A minibinder for the chi subunit of DNA polymerase III

The starting design is a 65-residue minibinder that lays two helices against the chi subunit of DNA polymerase III from Sulfuriferula. Every structure and binding effect described here is computed, not measured.

Target sequence: MTRVDFYSNATDKLELARLIIQKAHRQGLSIMVHSTDQQALGELDRRLWSDPATSFLPHCSTEAAHAAQTPVVLGADIGDLSHNDVLINLNDTTPGFFSRFERLIEIVSLDETDRETARQRWVFYKQRGYAMSNHDMSKK

Starting design: QLSPAAKRELAKLKRIYWKKFEPVLEAVKDPKARREALEEFSERLKPRLKEKLEELKAEEAAEEQ

Here is the predicted structure of the unmutated complex.
Amino acid sequence: MTRVDFYSNATDKLELARLIIQKAHRQGLSIMVHSTDQQALGELDRRLWSDPATSFLPHCSTEAAHAAQTPVVLGADIGDLSHNDVLINLNDTTPGFFSRFERLIEIVSLDETDRETARQRWVFYKQRGYAMSNHDMSKK
Amino acid sequence: QLSPAAKRELAKLKRIYWKKFEPVLEAVKDPKARREALEEFSERLKPRLKEKLEELKAEEAAEEQ
Repeated sequence: MTRVDFYSNATDKLELARLIIQKAHRQGLSIMVHSTDQQALGELDRRLWSDPATSFLPHCSTEAAHAAQTPVVLGADIGDLSHNDVLINLNDTTPGFFSRFERLIEIVSLDETDRETARQRWVFYKQRGYAMSNHDMSKK
Repeated sequence: QLSPAAKRELAKLKRIYWKKFEPVLEAVKDPKARREALEEFSERLKPRLKEKLEELKAEEAAEEQ
């Protein structure tokens, strides 16, 4: 059953996503990043290619011909791909395929609208009995 | 402390190598073998990225005269 991890008070959603991707990839896990925001996906793609400068993190669009062979995919829909370890949700709604994954990661910024939509998703998962935790990124 | 321009050049190099590797990866049918090939490719790429990084740093230092 999917474990749901919220990361709250993120000051930079895309950098947190990049770090989570980097850690999960080092563990040999398959990863999907879900978003319908093409600008956000483009910026995450750019960061994954550029940071860290000398590391290499293979990734592509869910629409790419080689998506099935690539450990990290970015896109709106998982389709027939077999990625099933980690789902990172960058949208403000729950993707219908989230339960195919062992772990769902929700990232919540400091923006109040984002916080409100995240509370709605938290309630949705809690009412369905998913194991949940919250990681408060303001704690340093 | 890498400049944005130098980061872009390294990212271009990574994309070029990835594009050449894609058909190799597609040809490997066994999932374990694909993961191993990808890991080996990544490890072989690292020293080439480090060499390029040092080249870019040297070029930027020379241009700041």

On the binder's first helix, A11, K14, R15 and W18 gather around the target's W49, and K14 hydrogen-bonds to the target backbone at W49, P52, A53 and S55. Binder K7 and R15 form salt bridges with target D51 and D45 respectively, while E22 and E26, farther along the helix, meet target H66. The second helix sets a row of nonpolar side chains, L38, F41, L45, L49 and L53, along the target loop bearing T54, F56 and P58.

The first variant carries L38->N and F41->M in the binder's second helix, where L38 rests on target P58 and P71, and F41 on target F56. According to the structural model, the pair decreases binding to the target, so the starting design stays. The variant cannot be placed reliably, and its contacts are unknown. A polar amide beside the prolines and the loss of an aromatic ring could each be costly.

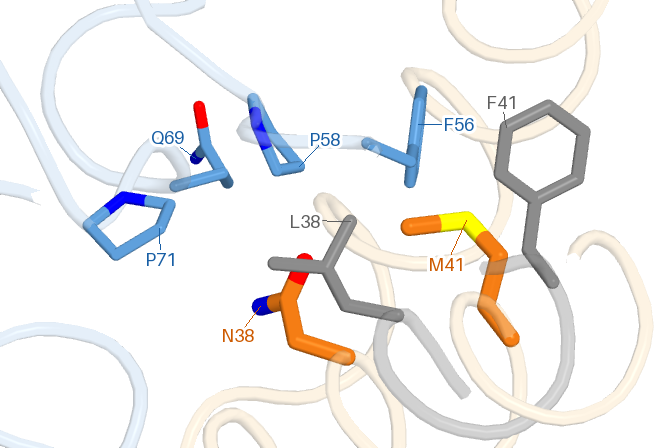
L38->N and F41->M, with old side chains in gray, new ones in orange, and target F56, P58, Q69 and P71 in blue. Here and below, any dashes link polar atoms that lie close in one sampled model; the text goes by what most predictions agree on, which may be fewer bonds.

L38->M changes only the leucine that lies against target P58 and P71. For this replacement, the model expects binding to fall, and it is not kept. Methionine still meets P58 but no longer P71. Nonpolar character alone seems insufficient here, perhaps because a flexible, unbranched chain fills the space less well than leucine.

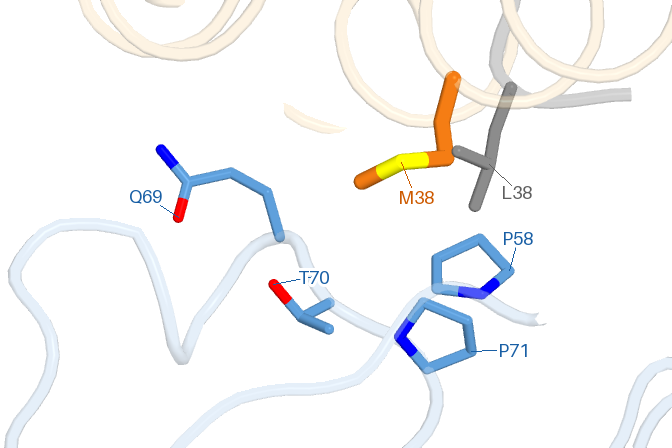
L38->M beside target P58, Q69, T70 and P71.

The next variant combines A11->L and K50->E. A11 sits against target W49 and S50, while K50, on the second helix, only grazes target T54. Owing to these replacements, the predicted complex strengthens, and this becomes the best design so far. L11 lies on W49, and E50 remains marginal. Elsewhere, binder K14 and L25 gain packing against target A53 and H66 respectively, and binder R34 bonds to the backbone of target A65. The binder also loses the R15 salt bridge, the E22 hydrogen bond to H66 and the contact of W18 with P58. A larger nonpolar surface against the tryptophan may explain the gain, though neither replacement is tested alone.

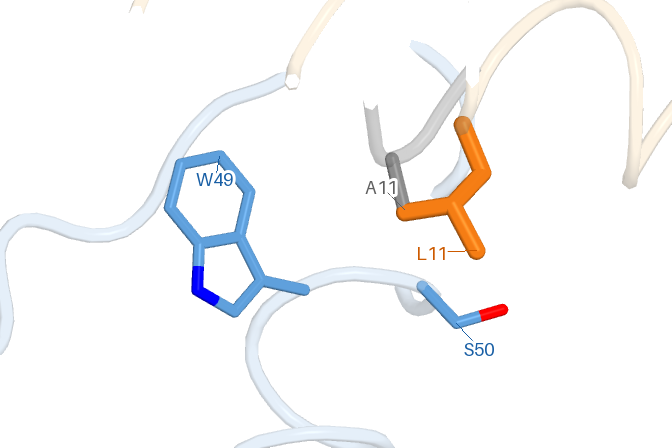
A11->L beside target W49 and S50.

R15->I and S42->W alter an arginine lying on target W49 and a serine at the fringe of target F56 and P58. This variant's predicted grip is far looser than that of the best design so far, and it is set aside. No dependable arrangement of the complex emerges. Tryptophan may be too bulky so near the loop, or isoleucine may be a poor substitute for arginine's long chain.

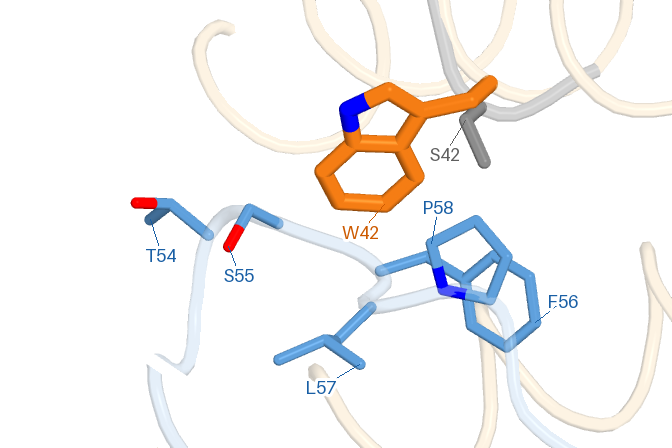
S42->W, with the variant laid onto the earlier design's pose, beside target T54, S55, F56, L57 and P58.

L38->V shortens the leucine that now contacts target P58 and T70. In terms of predicted binding, the variant is severely impaired, and leucine stays. Its placement is uncertain, but valine has less reach and is less favorable in a helix. Together with the methionine and asparagine variants, this suggests that the site is sensitive to leucine's particular length and shape.

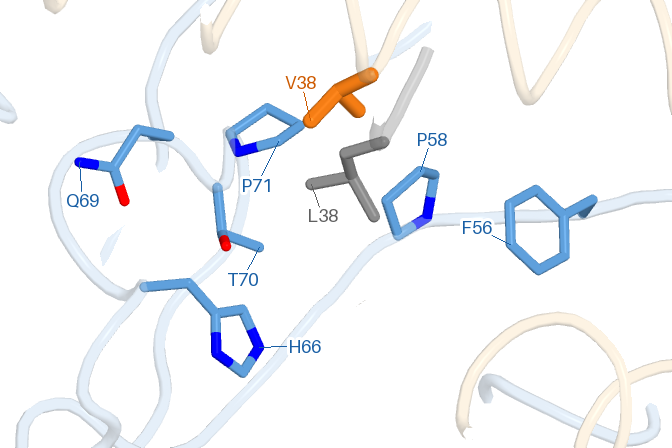
L38->V among target F56, P58, H66, Q69, T70 and P71.

R34->K replaces a second-helix arginine that hydrogen-bonds to the backbone of target A65 and leans on target H66 and Q69. With this replacement, computed binding comes out far stronger, and the variant becomes the best design so far. Lysine retains the positive charge but, of those contacts, only the one with Q69. Its smaller tip may be easier to accommodate, although the contacts themselves do not explain the gain.

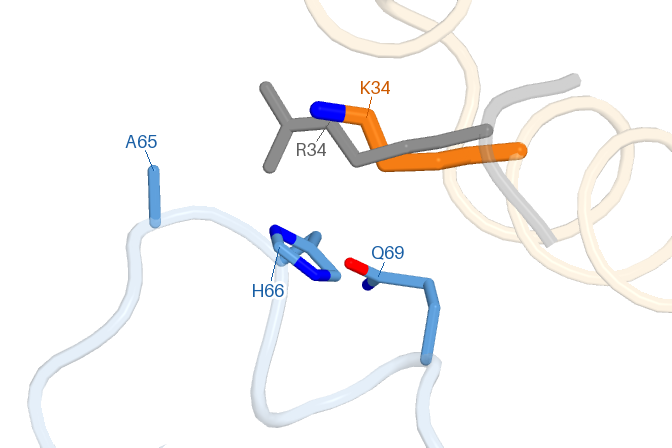
R34->K beside target A65, H66 and Q69.

E26->N and D30->S remove negative charges from the first helix and the connecting loop, at positions with no lasting target contact. According to the structural model, they leave binding essentially unaffected, and the variant is not adopted. N26 just brushes target A65 and H66, S30 makes no stable contact, and binder S42 loses a hydrogen bond to the backbone of target F56. Both replacements appear peripheral in this variant.

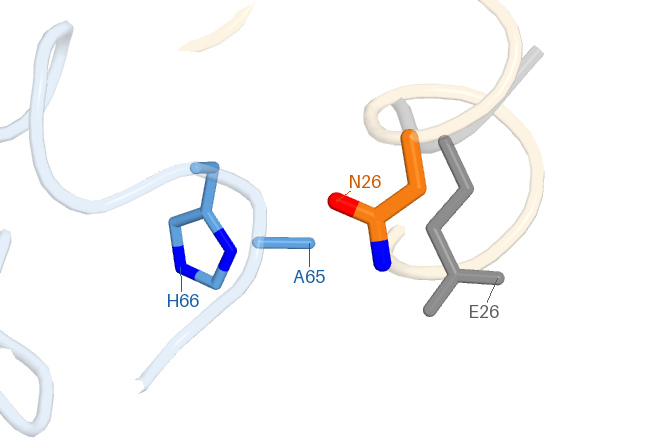
E26->N beside target A65 and H66.

I16->E and K46->N come next. I16 has no consistent partner on the target, and K46 only skims target T54 and S55. For this pair, the model expects binding to hold, so the best design so far stands. E16 stays out of the interface, while N46 settles against S55 and bonds to the backbone of target F56. Binder S42 loses its own bond to that residue's backbone, so the exchange may simply break even.

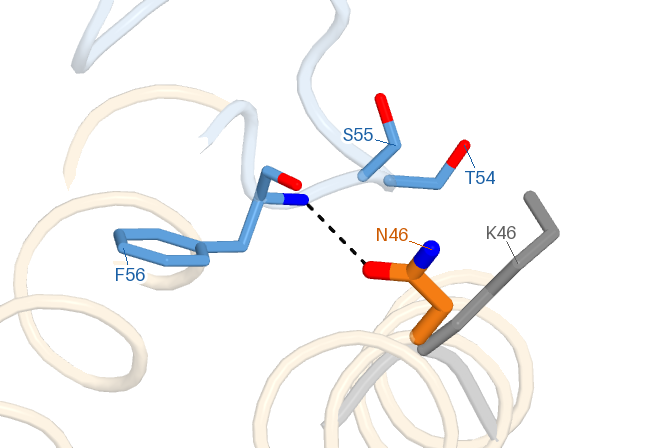
K46->N beside target T54, S55 and F56.

R15->A and L45->Y change residues resting on target W49 and F56 respectively. Owing to the pair, the modelled complex weakens greatly, and both are dropped. The model finds no convincing position for this binder. Alanine would leave more of the tryptophan uncovered, and tyrosine might crowd the phenylalanine, but their effects cannot be separated.

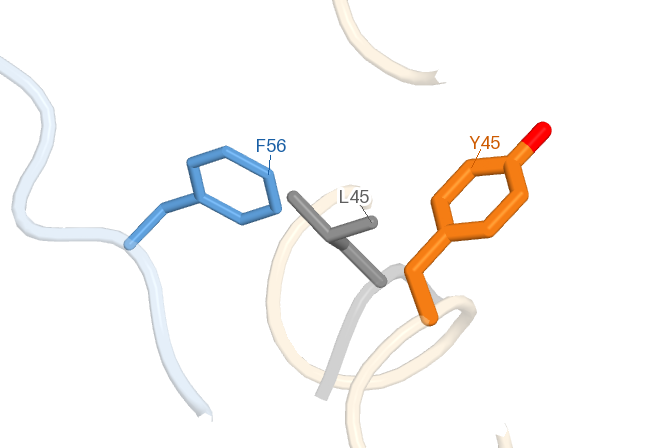
L45->Y beside target F56.

Another variant pairs R15->M, again at target W49, with R35->E, where the arginine lies against target Q69. Its predicted grip is looser than before, and both arginines stay. M15 and E35 keep the same partners, so the contacts offer no explanation. Charge may matter, since the pair makes the binder more negative near a site that includes the target's acidic D45 and D51.

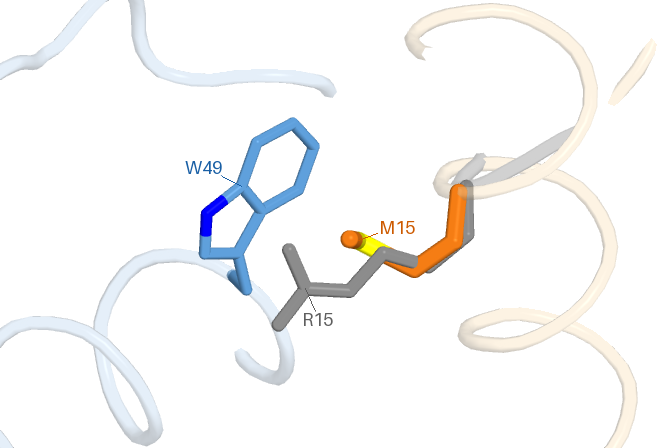
R15->M beside target W49.

K46->N is now made alone, replacing the lysine at the edge of target T54 and S55. In terms of predicted binding, the variant is about unchanged, and it is not retained. N46 again meets S55 and bonds to the backbone of target F56 as binder S42 lets go. This supports the idea of an even trade, and a new hydrogen bond from binder E50 to target T54 brings no evident net benefit.

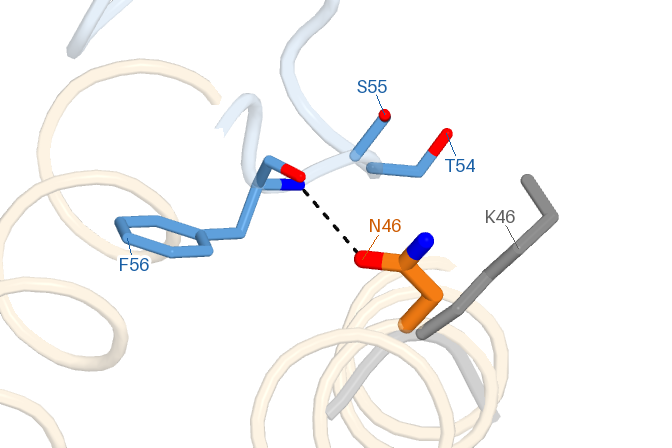
K46->N with target T54, S55 and F56.

K34->R restores arginine beside target Q69, while L45->E puts an acid in place of the leucine on target F56. With both, computed binding comes out far weaker than for the best design so far, and neither is kept. The bound geometry is unresolved. The reversal undoes a large predicted gain and could suffice to explain the fall, while burying a carboxylate against phenylalanine probably adds a penalty.

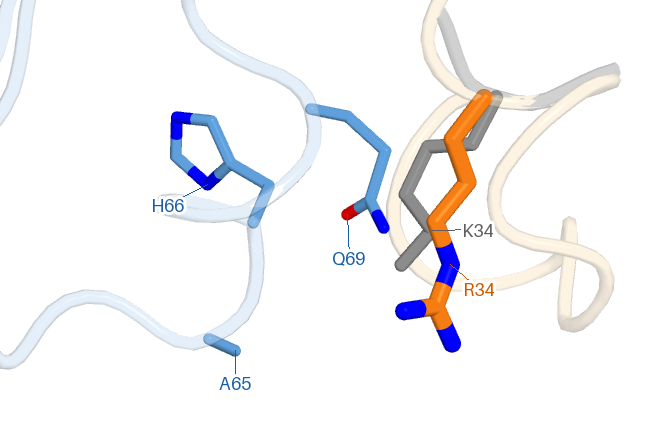
K34->R, with the variant laid onto the earlier design's pose, beside target A65, H66 and Q69.

K7->E and K34->W replace two lysines, the first salt-bridged to target D51 and the second touching target Q69. According to the structural model, the pair sharply decreases binding, and the lysines remain. No trustworthy complex is available to inspect. Glutamate would be expected to repel D51, and tryptophan may be too large for a position where even arginine fares worse than lysine.

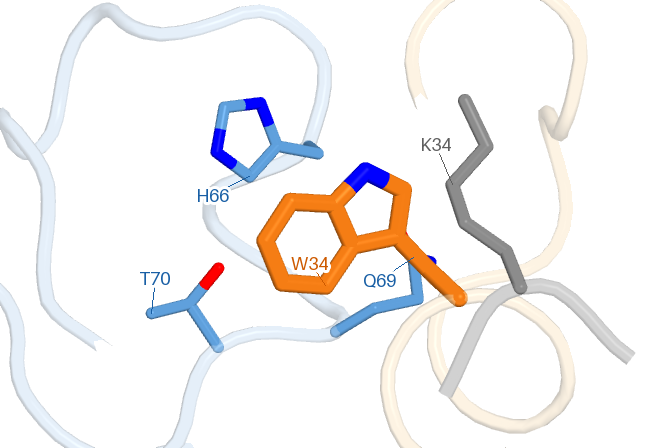
K34->W, with the variant laid onto the earlier design's pose, beside target H66, Q69 and T70.

L49->I moves the branch point of a binder side chain that lies on target T54 and S55. For this replacement, the model expects binding to fall steeply, so leucine is kept. Isoleucine holds T54 but loses S55, and binder L53 also loses its contact with T54. Branching next to the backbone probably changes how this stretch of helix seats on the loop.

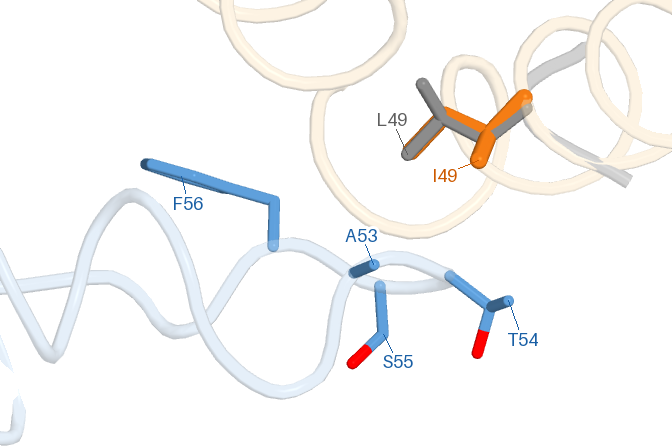
L49->I beside target A53, T54, S55 and F56.

F41->Y adds a hydroxyl to the ring that meets target F56. Owing to this replacement, the predicted complex weakens greatly, and phenylalanine stays. Tyrosine still touches F56, so no lost partner accounts for the result. The hydroxyl may be crowded, or shielded from water without a compensating hydrogen bond.

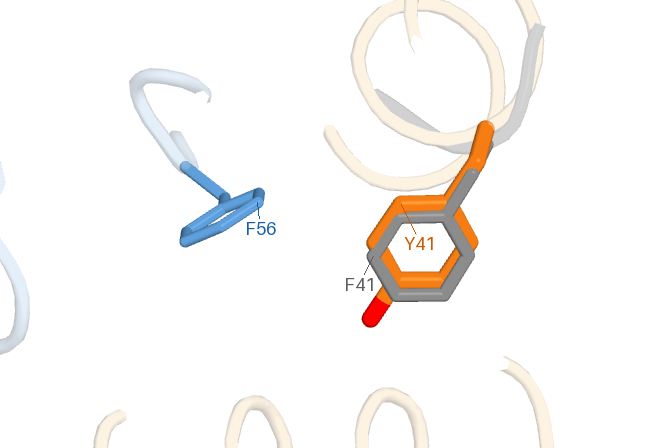
F41->Y beside target F56.

E26->N is then paired with L53->A. E26 has no persistent target contact, and L53 rests on target T54. This variant's predicted grip is tighter than before, making it the best design so far. N26 now hydrogen-bonds to target H66, the new alanine hardly reaches T54, and binder K7 loses its salt bridge with target D51. The new bond may help, but E26->N brings no gain when paired with D30->S. The smaller residue at binder position 53 may therefore contribute, alone or by letting the helices settle differently.

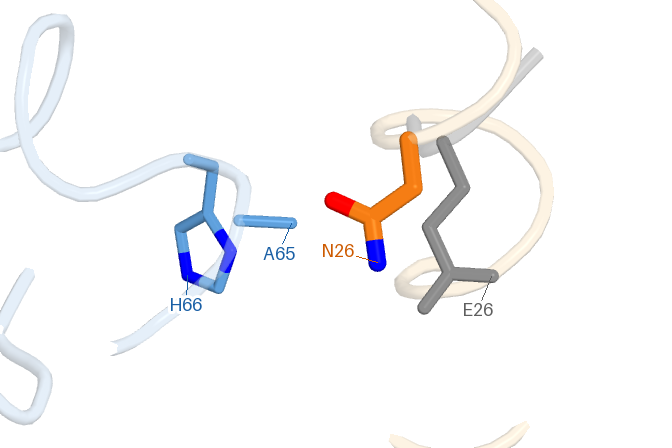
E26->N with target A65 and H66.

A5->G and K46->N alter a first-helix alanine without a regular target partner and the lysine that lightly touches target T54 and S55. In terms of predicted binding, the variant is essentially unchanged, and it is not adopted. G5 stays uninvolved, while N46 again meets S55 and bonds to the backbone of target F56. Binder S42 loses both its bond there and its contact with target P58, and binder R35 gains a bond to the backbone of target A68. The gains and losses appear to cancel.

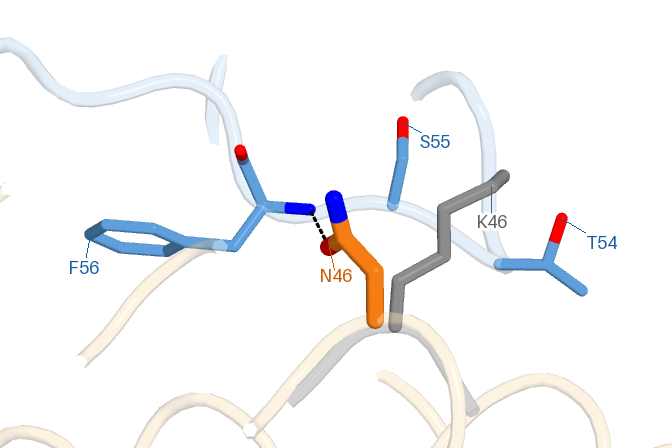
K46->N next to target T54, S55 and F56.

The best design overall carries A11->L, E26->N, R34->K, K50->E and L53->A. It has a confidently modelled interface and is predicted to bind far more strongly than the starting design.

Final design: QLSPAAKRELLKLKRIYWKKFEPVLNAVKDPKAKREALEEFSERLKPRLEEKAEELKAEEAAEEQ

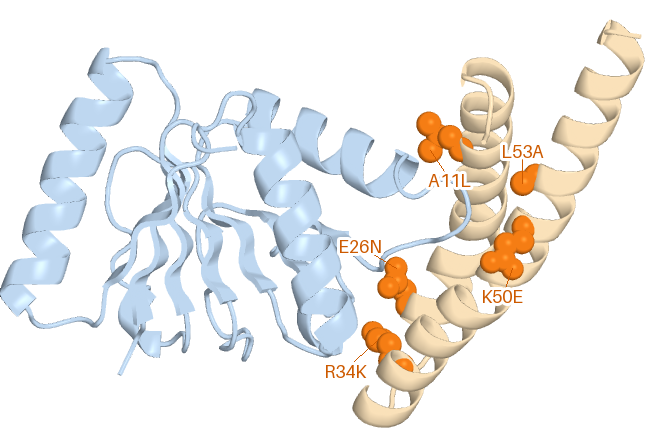
The whole final complex, with the target in pale blue, the binder in pale orange, and side chains that differ from the start as orange spheres.

The predictions favor a binder that fits closely shaped nonpolar side chains to the target loop: leucine at 38 against P58 and T70, phenylalanine at 41 against F56, and leucine at 49 against T54 and S55. Leucine at 45 and arginine at 15 also seem worth keeping, though that evidence comes from paired replacements. Binder L11, K14, R15 and W18 surround target W49, with K14 bonding to the target backbone, although neither K14 nor W18 is tested by replacement.

Near target H66 and Q69, the predictions strongly favor lysine over arginine at binder position 34, and asparagine at 26 is favored in combination with alanine at 53. Binder S42 already bonds to the backbone of target F56, and offering asparagine at 46 to the same residue yields no predicted gain. The changes to avoid are added polarity or bulk at binder positions 38 to 45 where they face the loop, and probably the loss of positive charges at the interface. Even conservative replacements at 38, 41 and 49 can carry a large predicted cost.